# Substitutions in a nanobody against a bacterial PIN domain protein

The target, a bacterial PIN domain-containing protein: MIYFLDTSYLVALTHSRDQFHQEAVSISKTLIQPIRLVTTSAVLMEFANMLSSPHLRGKAFNYIQLLKNDIHTEIVCVSEEQFESGLIMFGKYHDKEWGLVDCLSFLVMKEKGITLALTSDDHFEQAGFTTLLQL

The starting nanobody (VHH): QVQLVESGGGLVRTGGSLRLSCAASGSISSYNLIKWYRQAPGLQREWIATILPNDRIAYASSVEGRFTGSRENEETVYLYLNNLEPEDTAVYYCEVRVVSTAKRYWGQGTQVTVSS

In silico complex, binder last:
């Protein structure tokens, strides 16, 4: 099975006061089987920025290092071409509140045939993906 | 349209057990997520369990070790409630999220009442 890792899931895992913390932690324990995890460098940048306070940044740093060293996790480095395609999507959907990071995530998911998203963000459902966290 | 129906609720004494079921009225793809929630009067809906497409199960800490989920077949899932306490009194809901279509289906819920 292949899962996309979104910012809201990474925050939920690492921030104990996040409303989805318990669900995210419990689900993460079930993902230790042979699986594939995919995320993007844009998601990791957004995650790190959100946890940049002195008492949280160590958790973000450590978790990014774990993802980088995990053989089951692919981190897609966003190319110039992917950025331009994401920006076109961002500008196209006037009726959505999709951020540019979301648009990059949706493009990567479509390119790789990924349908399952580890996220609490309903934007992924609006884009036609199945979300795992409680909304 | 497919409908989900929860059943198996009822009145039970503290320490008792119930089996809840969630059944589809028609065919649903077996490649899905099943989520169980509960809601007590005046409280927010509480997540209880998620059955992943590979049948692995995540539980809320409040029910872990007492509740057990299972997928019976393509149309029916169970939630076994053991060692019930008054705090478990709630309406219990199942939700199916079909991976291939990204569609969600909800039931109307089944009442569980735990008396002392």
């Amino acid at each position: 099975m292949i899962y996309f890792l979104d910012t809201s899931y990474l925050v939920a895992l690492t921030h104990s006061r996040d409303q989805f913390h318990q669900e995210a932690v419990s689900i993460s324990k079930t993902l230790i089987q042979p699986i594939r995890l995919v995320t993007t460098s844009a998601v990791l940048m957004e995650f790190a920025n959100m946890l940049s306070s002195p008492h949280l940044r160590g958790k973000a740093f450590n978790y990014i290092q774990l993802l980088k060293n995990d053989i089951h996790t692919e981190i897609v480095c966003v190319s110039e071409e992917q950025f331009e395609s994401g920006l076109i999507m961002f500008g196209k959907y006037h009726d959505k509140e999709w951020g540019l990071v979301d648009c990059l995530s949706f493009l990567v998911m479509k390119e790789k045939g990924i349908t399952l998203a580890l996220t609490s963000d309903d934007h992924f459902e609006q884009a036609g993906f199945t979300t795992l966290l409680q909304l | 349209q497919v409908q989900l129906v929860e059943s198996g609720g009822g009145l039970v004494r503290t320490g008792g057990s119930l089996r809840l079921s969630c059944a589809a009225s028609g065919s649903i793809s077996s490649y899905n997520l099943i989520k169980w929630y509960r809601q007590a009067p005046g409280l927010q809906r509480e997540w209880i369990a998620t059955i992943l497409p590979n049948d692995r199960i995540a539980y809320a800490s409040s029910v872990e070790g007492r509740f057990t989920g299972s997928r019976e077949n393509e149309e029916t899932v169970y939630l076994y409630l053991n060692n019930l306490e008054p705090e478990d009194t709630a309406v219990y809901y199942c939700e199916v999220r079909v991976v291939s279509t990204a569609k969600r289906y909800w039931g109307q819920g089944t009442q569980v009442t735990v008396s002392s």

The site combines a helical stretch of the target, around Q22, E23, S26, I27 and T30, with its C-terminal region, from E125 to L135. The nanobody meets it with all three CDR loops and some framework residues. Residues are numbered sequentially along each chain, without an antibody numbering scheme.

Nothing here has been made or tested: all structures and binding effects are predictions. Every substitution is in the nanobody, and each design is built from and compared with the running best, initially the starting sequence.

## V99P

Q: V99 in CDR3 rests against the target's L116 and T130 and makes a backbone hydrogen bond to T130. What does proline do here?

A: Predicted affinity is far lower, and the starting design remains the running best. The variant has no reliable placement on the target. Proline lacks a backbone NH and restricts the chain's shape, so it may disrupt the pairing with T130.

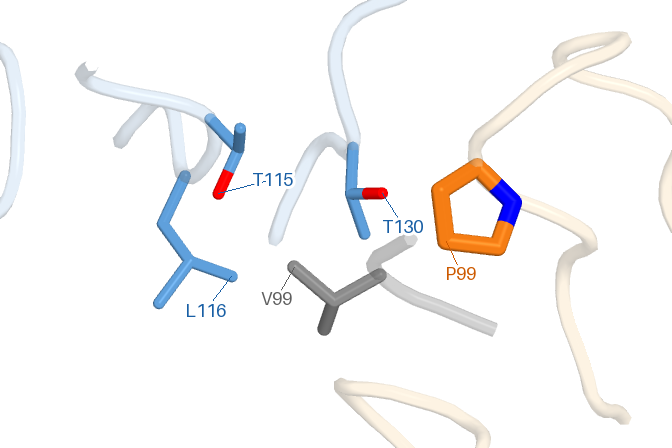
V99P overlaid on the earlier pose near target T115, L116 and T130, with the old side chain gray, the new one orange and target residues blue. Here and below, any dashes link polar atoms that lie close in one sampled model; some don't hold up in repeat predictions, and the text doesn't count them.

## L33T

Q: L33 in CDR1 touches the target's T130 and L132. How does threonine compare?

A: The modelled interaction gets much weaker, with no dependable binding arrangement, and L33 stays. Threonine is shorter and more polar, so it probably covers the hydrophobic target L132 poorly.

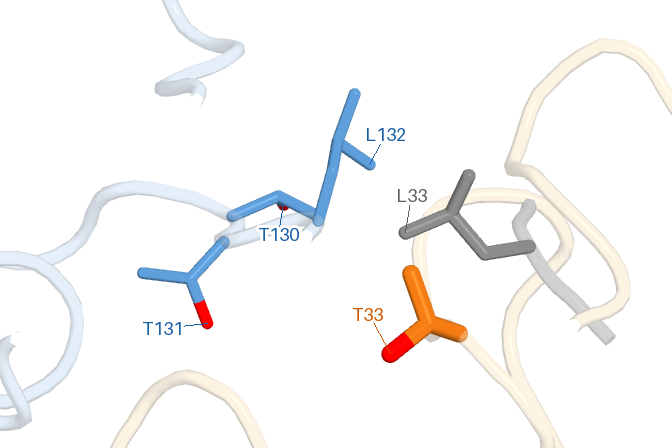
L33T beside target T130, T131 and L132.

## T50K

Q: T50 in CDR2 only grazes the target's E23. What follows from placing lysine here?

A: A large predicted loss follows, and T50 is retained. The complex is too uncertain to assign contacts. Although lysine could complement a glutamate, the nanobody's K35 already forms a salt bridge with target E23, and another long, positive side chain may crowd that pair.

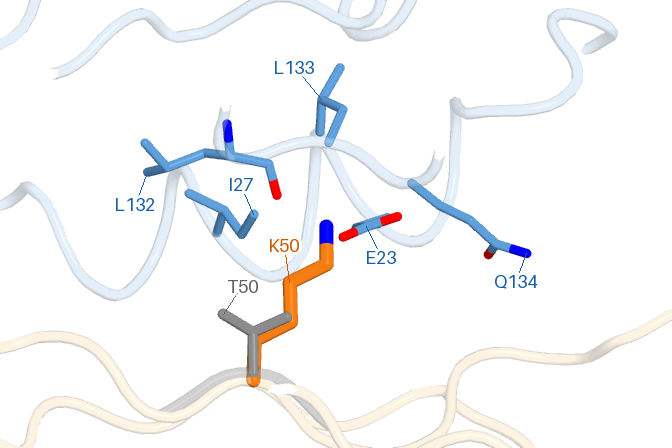
T50K overlaid on the earlier pose near target E23, I27 and L132 to Q134.

## R97T

Q: R97 in CDR3 hydrogen-bonds to the backbone of target T131 and L133, and to the T131 side chain. What happens with threonine?

A: Predicted affinity drops sharply, so the substitution is discarded. No clear binding geometry emerges. Threonine can hydrogen-bond, but it probably lacks the reach and the multiple donors that let arginine span these residues.

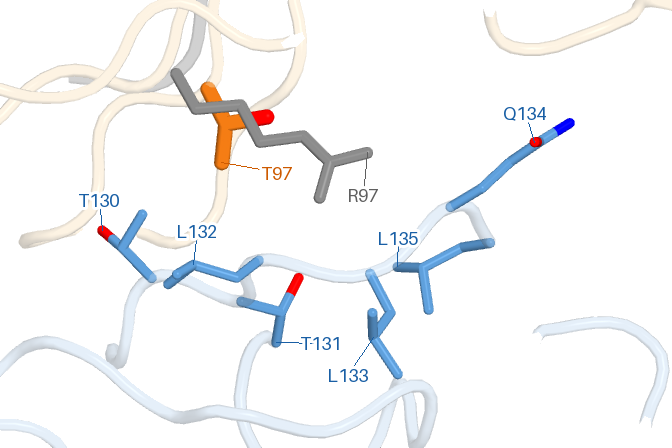
R97T overlaid on the earlier pose along target T130 to L135.

## A58S

Q: A58 in CDR2 lies against S26 and I27 of the target helix. What is the effect of serine?

A: This design brings a large predicted loss and is set aside. Its position on the target is uncertain. Serine adds only a hydroxyl, but burying that group against target I27 without a hydrogen-bond partner could be costly.

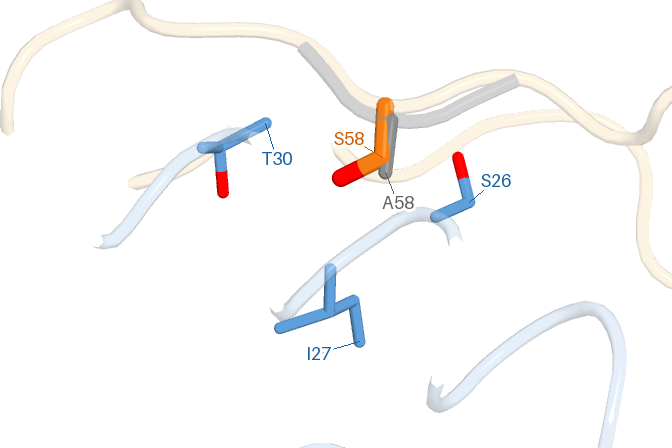
A58S overlaid on the earlier pose near target S26, I27 and T30.

## R97I

Q: How does isoleucine fare in place of R97 and its hydrogen bonds to target T131 and L133?

A: The modelled interaction is far weaker, leaving the starting design as the running best. No trustworthy complex is obtained. Isoleucine's side chain cannot donate hydrogen bonds, which likely leaves the target's backbone carbonyls without a partner.

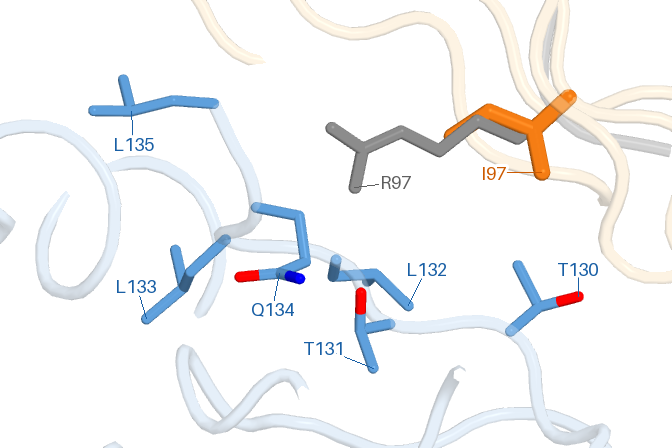
R97I beside target T130 to L135.

## D55N

Q: D55 in CDR2 has no lasting contact with the target. What comes of exchanging it for asparagine?

A: Predicted affinity is higher, and the D55N design becomes the running best. N55 makes no lasting contact either, but the neighbouring R56 now touches target I32 instead of Q33. Removing the negative charge may free R56 or adjust the loop, although the contacts alone do not establish the cause.

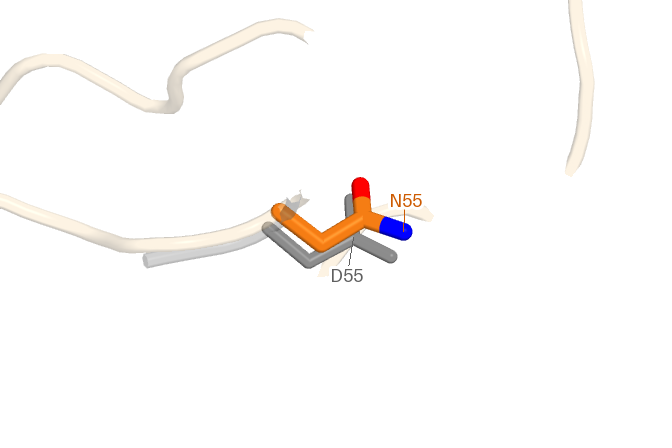
D55N, with no target residue close enough to be drawn.

## V99P on the D55N background

Q: With N55 in place, V99 still touches target L116 and T130 and bonds to T130 through its backbone. What does proline do in this setting?

A: Again the predicted loss is large, and V99 stays. The nanobody has no well-defined placement. The same result on both backgrounds suggests a local problem, such as proline's constrained backbone fitting poorly alongside target T130.

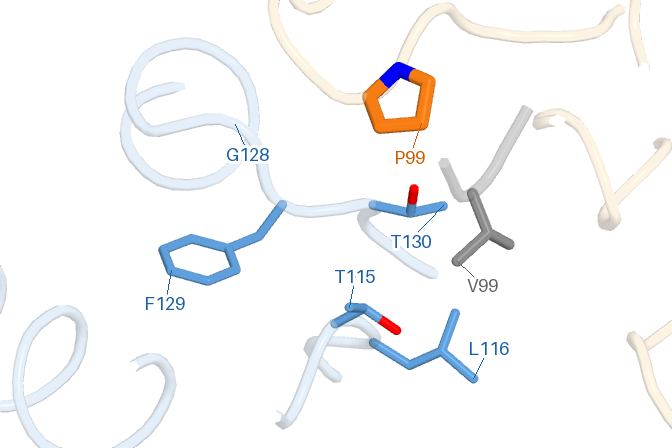
V99P overlaid on the earlier pose near target T115, L116 and G128 to T130.

## Y59P

Q: Y59 in CDR2 makes a backbone hydrogen bond to the target's S26. How does the design respond to proline?

A: The modelled interaction gets weaker, so Y59 is kept. P59 preserves the bond to S26, presumably through its carbonyl. The nanobody's I57 gains a backbone hydrogen bond to target T30, while its R104 loses contact with target L135. These changes do not clearly explain the result; backbone strain or the missing aromatic ring may contribute.

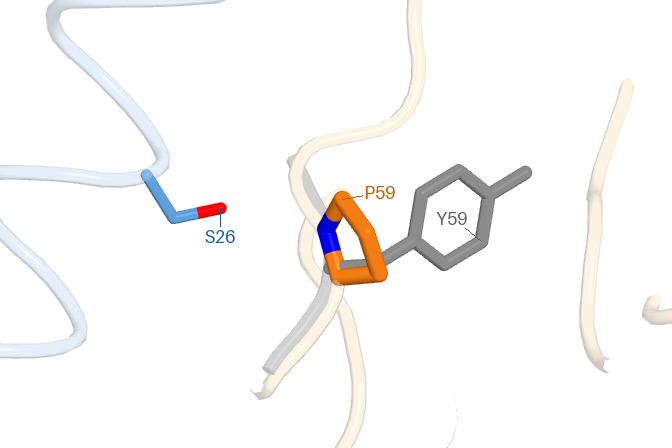
Y59P beside target S26.

## L52Y

Q: L52 in CDR2 contacts the target's L132. What happens when it becomes tyrosine?

A: Predicted affinity is much lower, and the running best is unchanged. The variant yields no convincing arrangement with the target. A rigid ring with a polar tip may be too bulky for the space that leucine occupies.

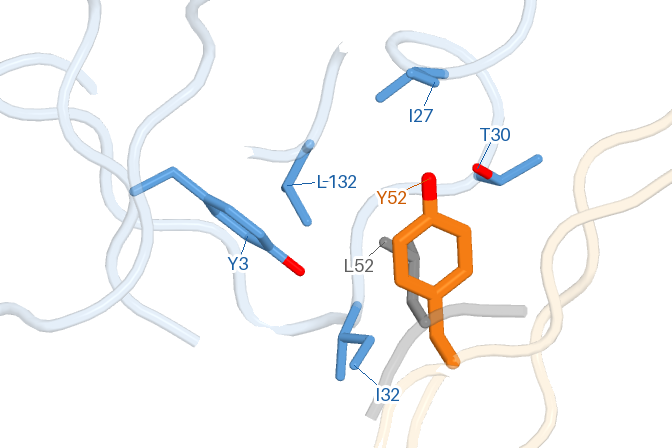
L52Y among target Y3, I27, T30, I32 and L132.

## A102Y

Q: A102 in CDR3 sits against the target's G128 and F129. What does tyrosine bring?

A: It brings a large predicted loss and is not carried forward. The binding geometry is unresolved. Glycine has no side chain, so alanine can approach this target loop closely, and a large ring would probably force the two apart.

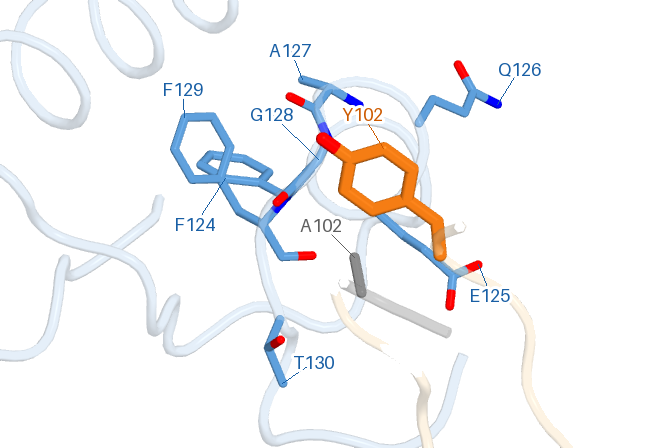
A102Y overlaid on the earlier pose near target F124 to T130.

## L33I

Q: In the running best, L33 touches target L132. How does its isomer isoleucine compare?

A: The modelled interaction gets stronger, making D55N+L33I the running best. I33 keeps the contact with L132. In the nanobody framework, W47 gains a contact with target Q22, while S61 loses a side-chain hydrogen bond to that residue. Unlike threonine, isoleucine preserves leucine's hydrophobic volume, and its different branching may seat the nanobody better.

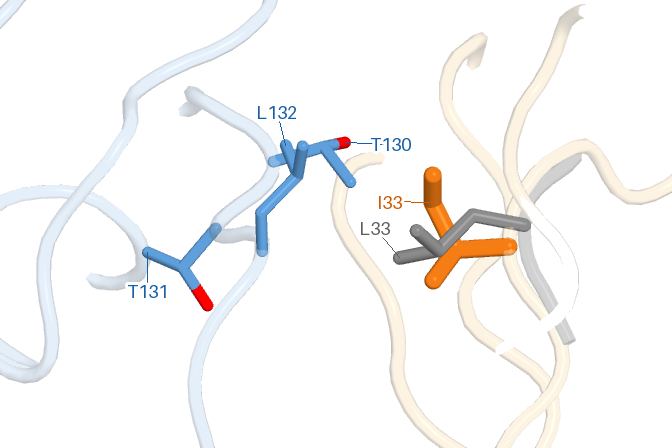
L33I beside target T130, T131 and L132.

## R97M

Q: R97 now touches target L135 as well as hydrogen-bonding to T131 and L133. What is the result with methionine?

A: Predicted affinity falls steeply, and R97 remains. The model cannot place this variant with confidence. Methionine is long and flexible but has no side-chain donors, suggesting that length alone cannot replace arginine's polar end.

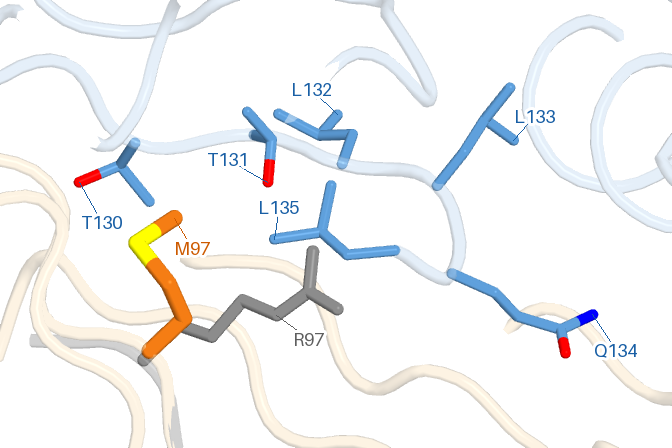
R97M overlaid on the earlier pose along target T130 to L135.

## L52I

Q: In the running best, L52 leans against target T30. What does isoleucine do at this position?

A: The outcome is a large predicted loss, so L52 stays. I52 touches target Y3, I27 and L31 instead. The nanobody's S61 regains its hydrogen bond to target Q22, and its R97 and R104 bond to the backbone of target Q134 and L135, respectively. Meanwhile, its Y37 and W47 lose contact with target Q134, and its R56 with target I32.

Branching next to the backbone may shift the whole interface into a poorer fit despite the new contacts. Together with L52Y, this suggests that leucine's particular shape matters here.

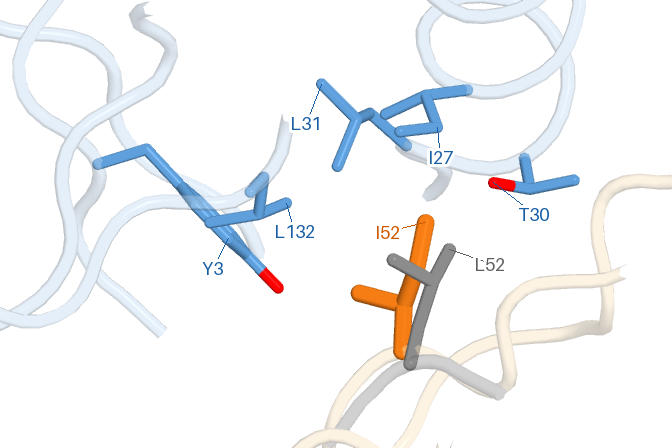
L52I among target Y3, I27, T30, L31 and L132.

## I33V

Q: I33 rests against target L132. How does valine, one carbon smaller, perform?

A: The modelled interaction becomes much weaker, and I33 is retained. V33 still touches L132, while the nanobody's W47 loses contact with target Q134. That modest change hardly explains the size of the effect. However, valine and threonine are both smaller than leucine and isoleucine, so this position probably needs the full hydrophobic volume.

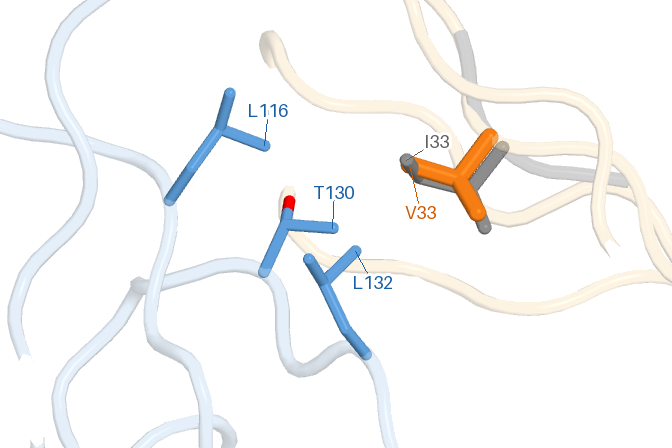
I33V beside target L116, T130 and L132.

## A102V

Q: What happens when valine replaces A102 against the target's G128 and F129?

A: Predicted affinity is lower, and the running best stands. V102 touches target E125 and G128 but no longer F129. The nanobody's R104 loses its nonpolar contact with target E125, and its W47 loses contact with target Q134. Extra bulk probably displaces CDR3, consistent with the greater predicted loss for the larger tyrosine.

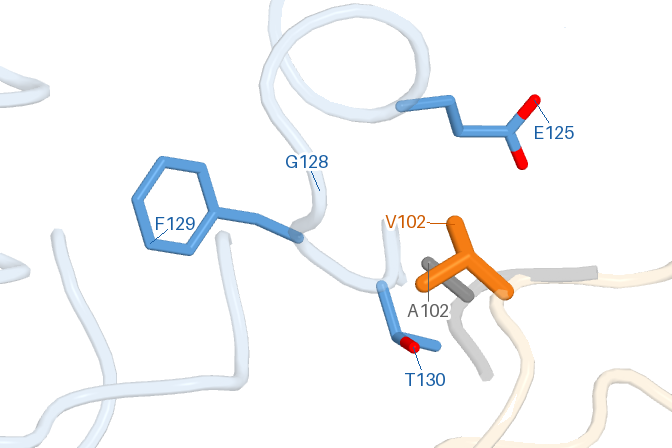
A102V beside target E125, G128, F129 and T130.

## R97L

Q: How does leucine compare with R97, which bonds to target T131 and L133 and touches L135?

A: Leucine gives a large predicted loss and is dropped. No reliable complex emerges. It might suit the nonpolar L135, but like threonine, isoleucine and methionine, it cannot reproduce arginine's spread of hydrogen bonds, the likely common cause.

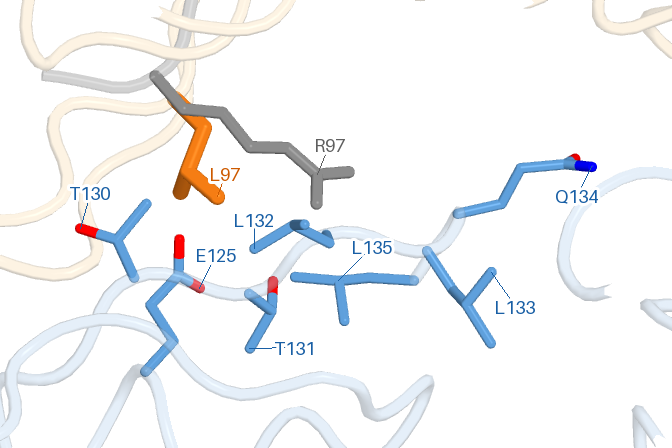
R97L overlaid on the earlier pose near target E125 and T130 to L135.

## The resulting design and what the target wants

The best design overall carries D55N+L33I: QVQLVESGGGLVRTGGSLRLSCAASGSISSYNIIKWYRQAPGLQREWIATILPNNRIAYASSVEGRFTGSRENEETVYLYLNNLEPEDTAVYYCEVRVVSTAKRYWGQGTQVTVSS

Its predicted affinity is far higher than that of the starting design, and its interface is modelled with confidence.

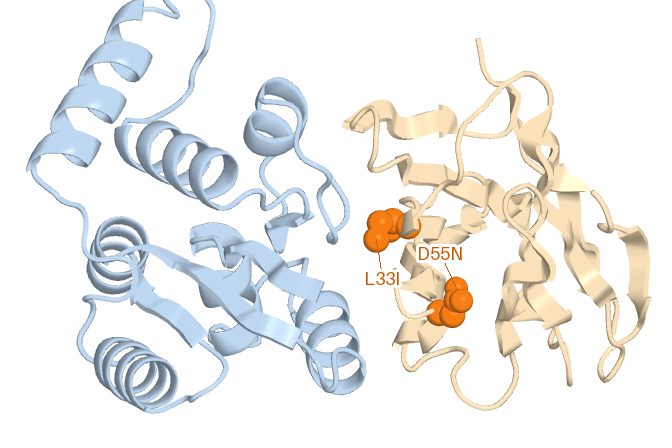
The whole final complex, with the target pale blue, the nanobody pale orange and the side chains that differ from the start as orange spheres.

Along the target's C-terminal region, the predictions favor arginine at nanobody position 97, bonding to target T131 and L133. They prefer isoleucine at 33 against target L132, with leucine second, and valine over proline at 99 against target L116 and T130. Position 102 does best with a small alanine against target G128 and F129.

Along the target helix, they favor alanine at 58 against S26 and I27, leucine at 52 against T30, threonine at 50 hydrogen-bonding to E23, and tyrosine over proline at 59. Just off the interface, neutral asparagine is preferred to aspartate at 55.

The modelled interface also includes salt bridges from nanobody K35 to target E23 and from nanobody R104 to target E125, along with contacts from the nanobody's Y37, W47, R56 and S61. None of these positions is varied here, so their individual importance is unknown.

The predictions argue against replacing R97 with shorter or nonpolar residues, shrinking position 33, enlarging 102 or reshaping 52. They also disfavor a hydroxyl at 58, lysine at 50, and proline at 59 or 99.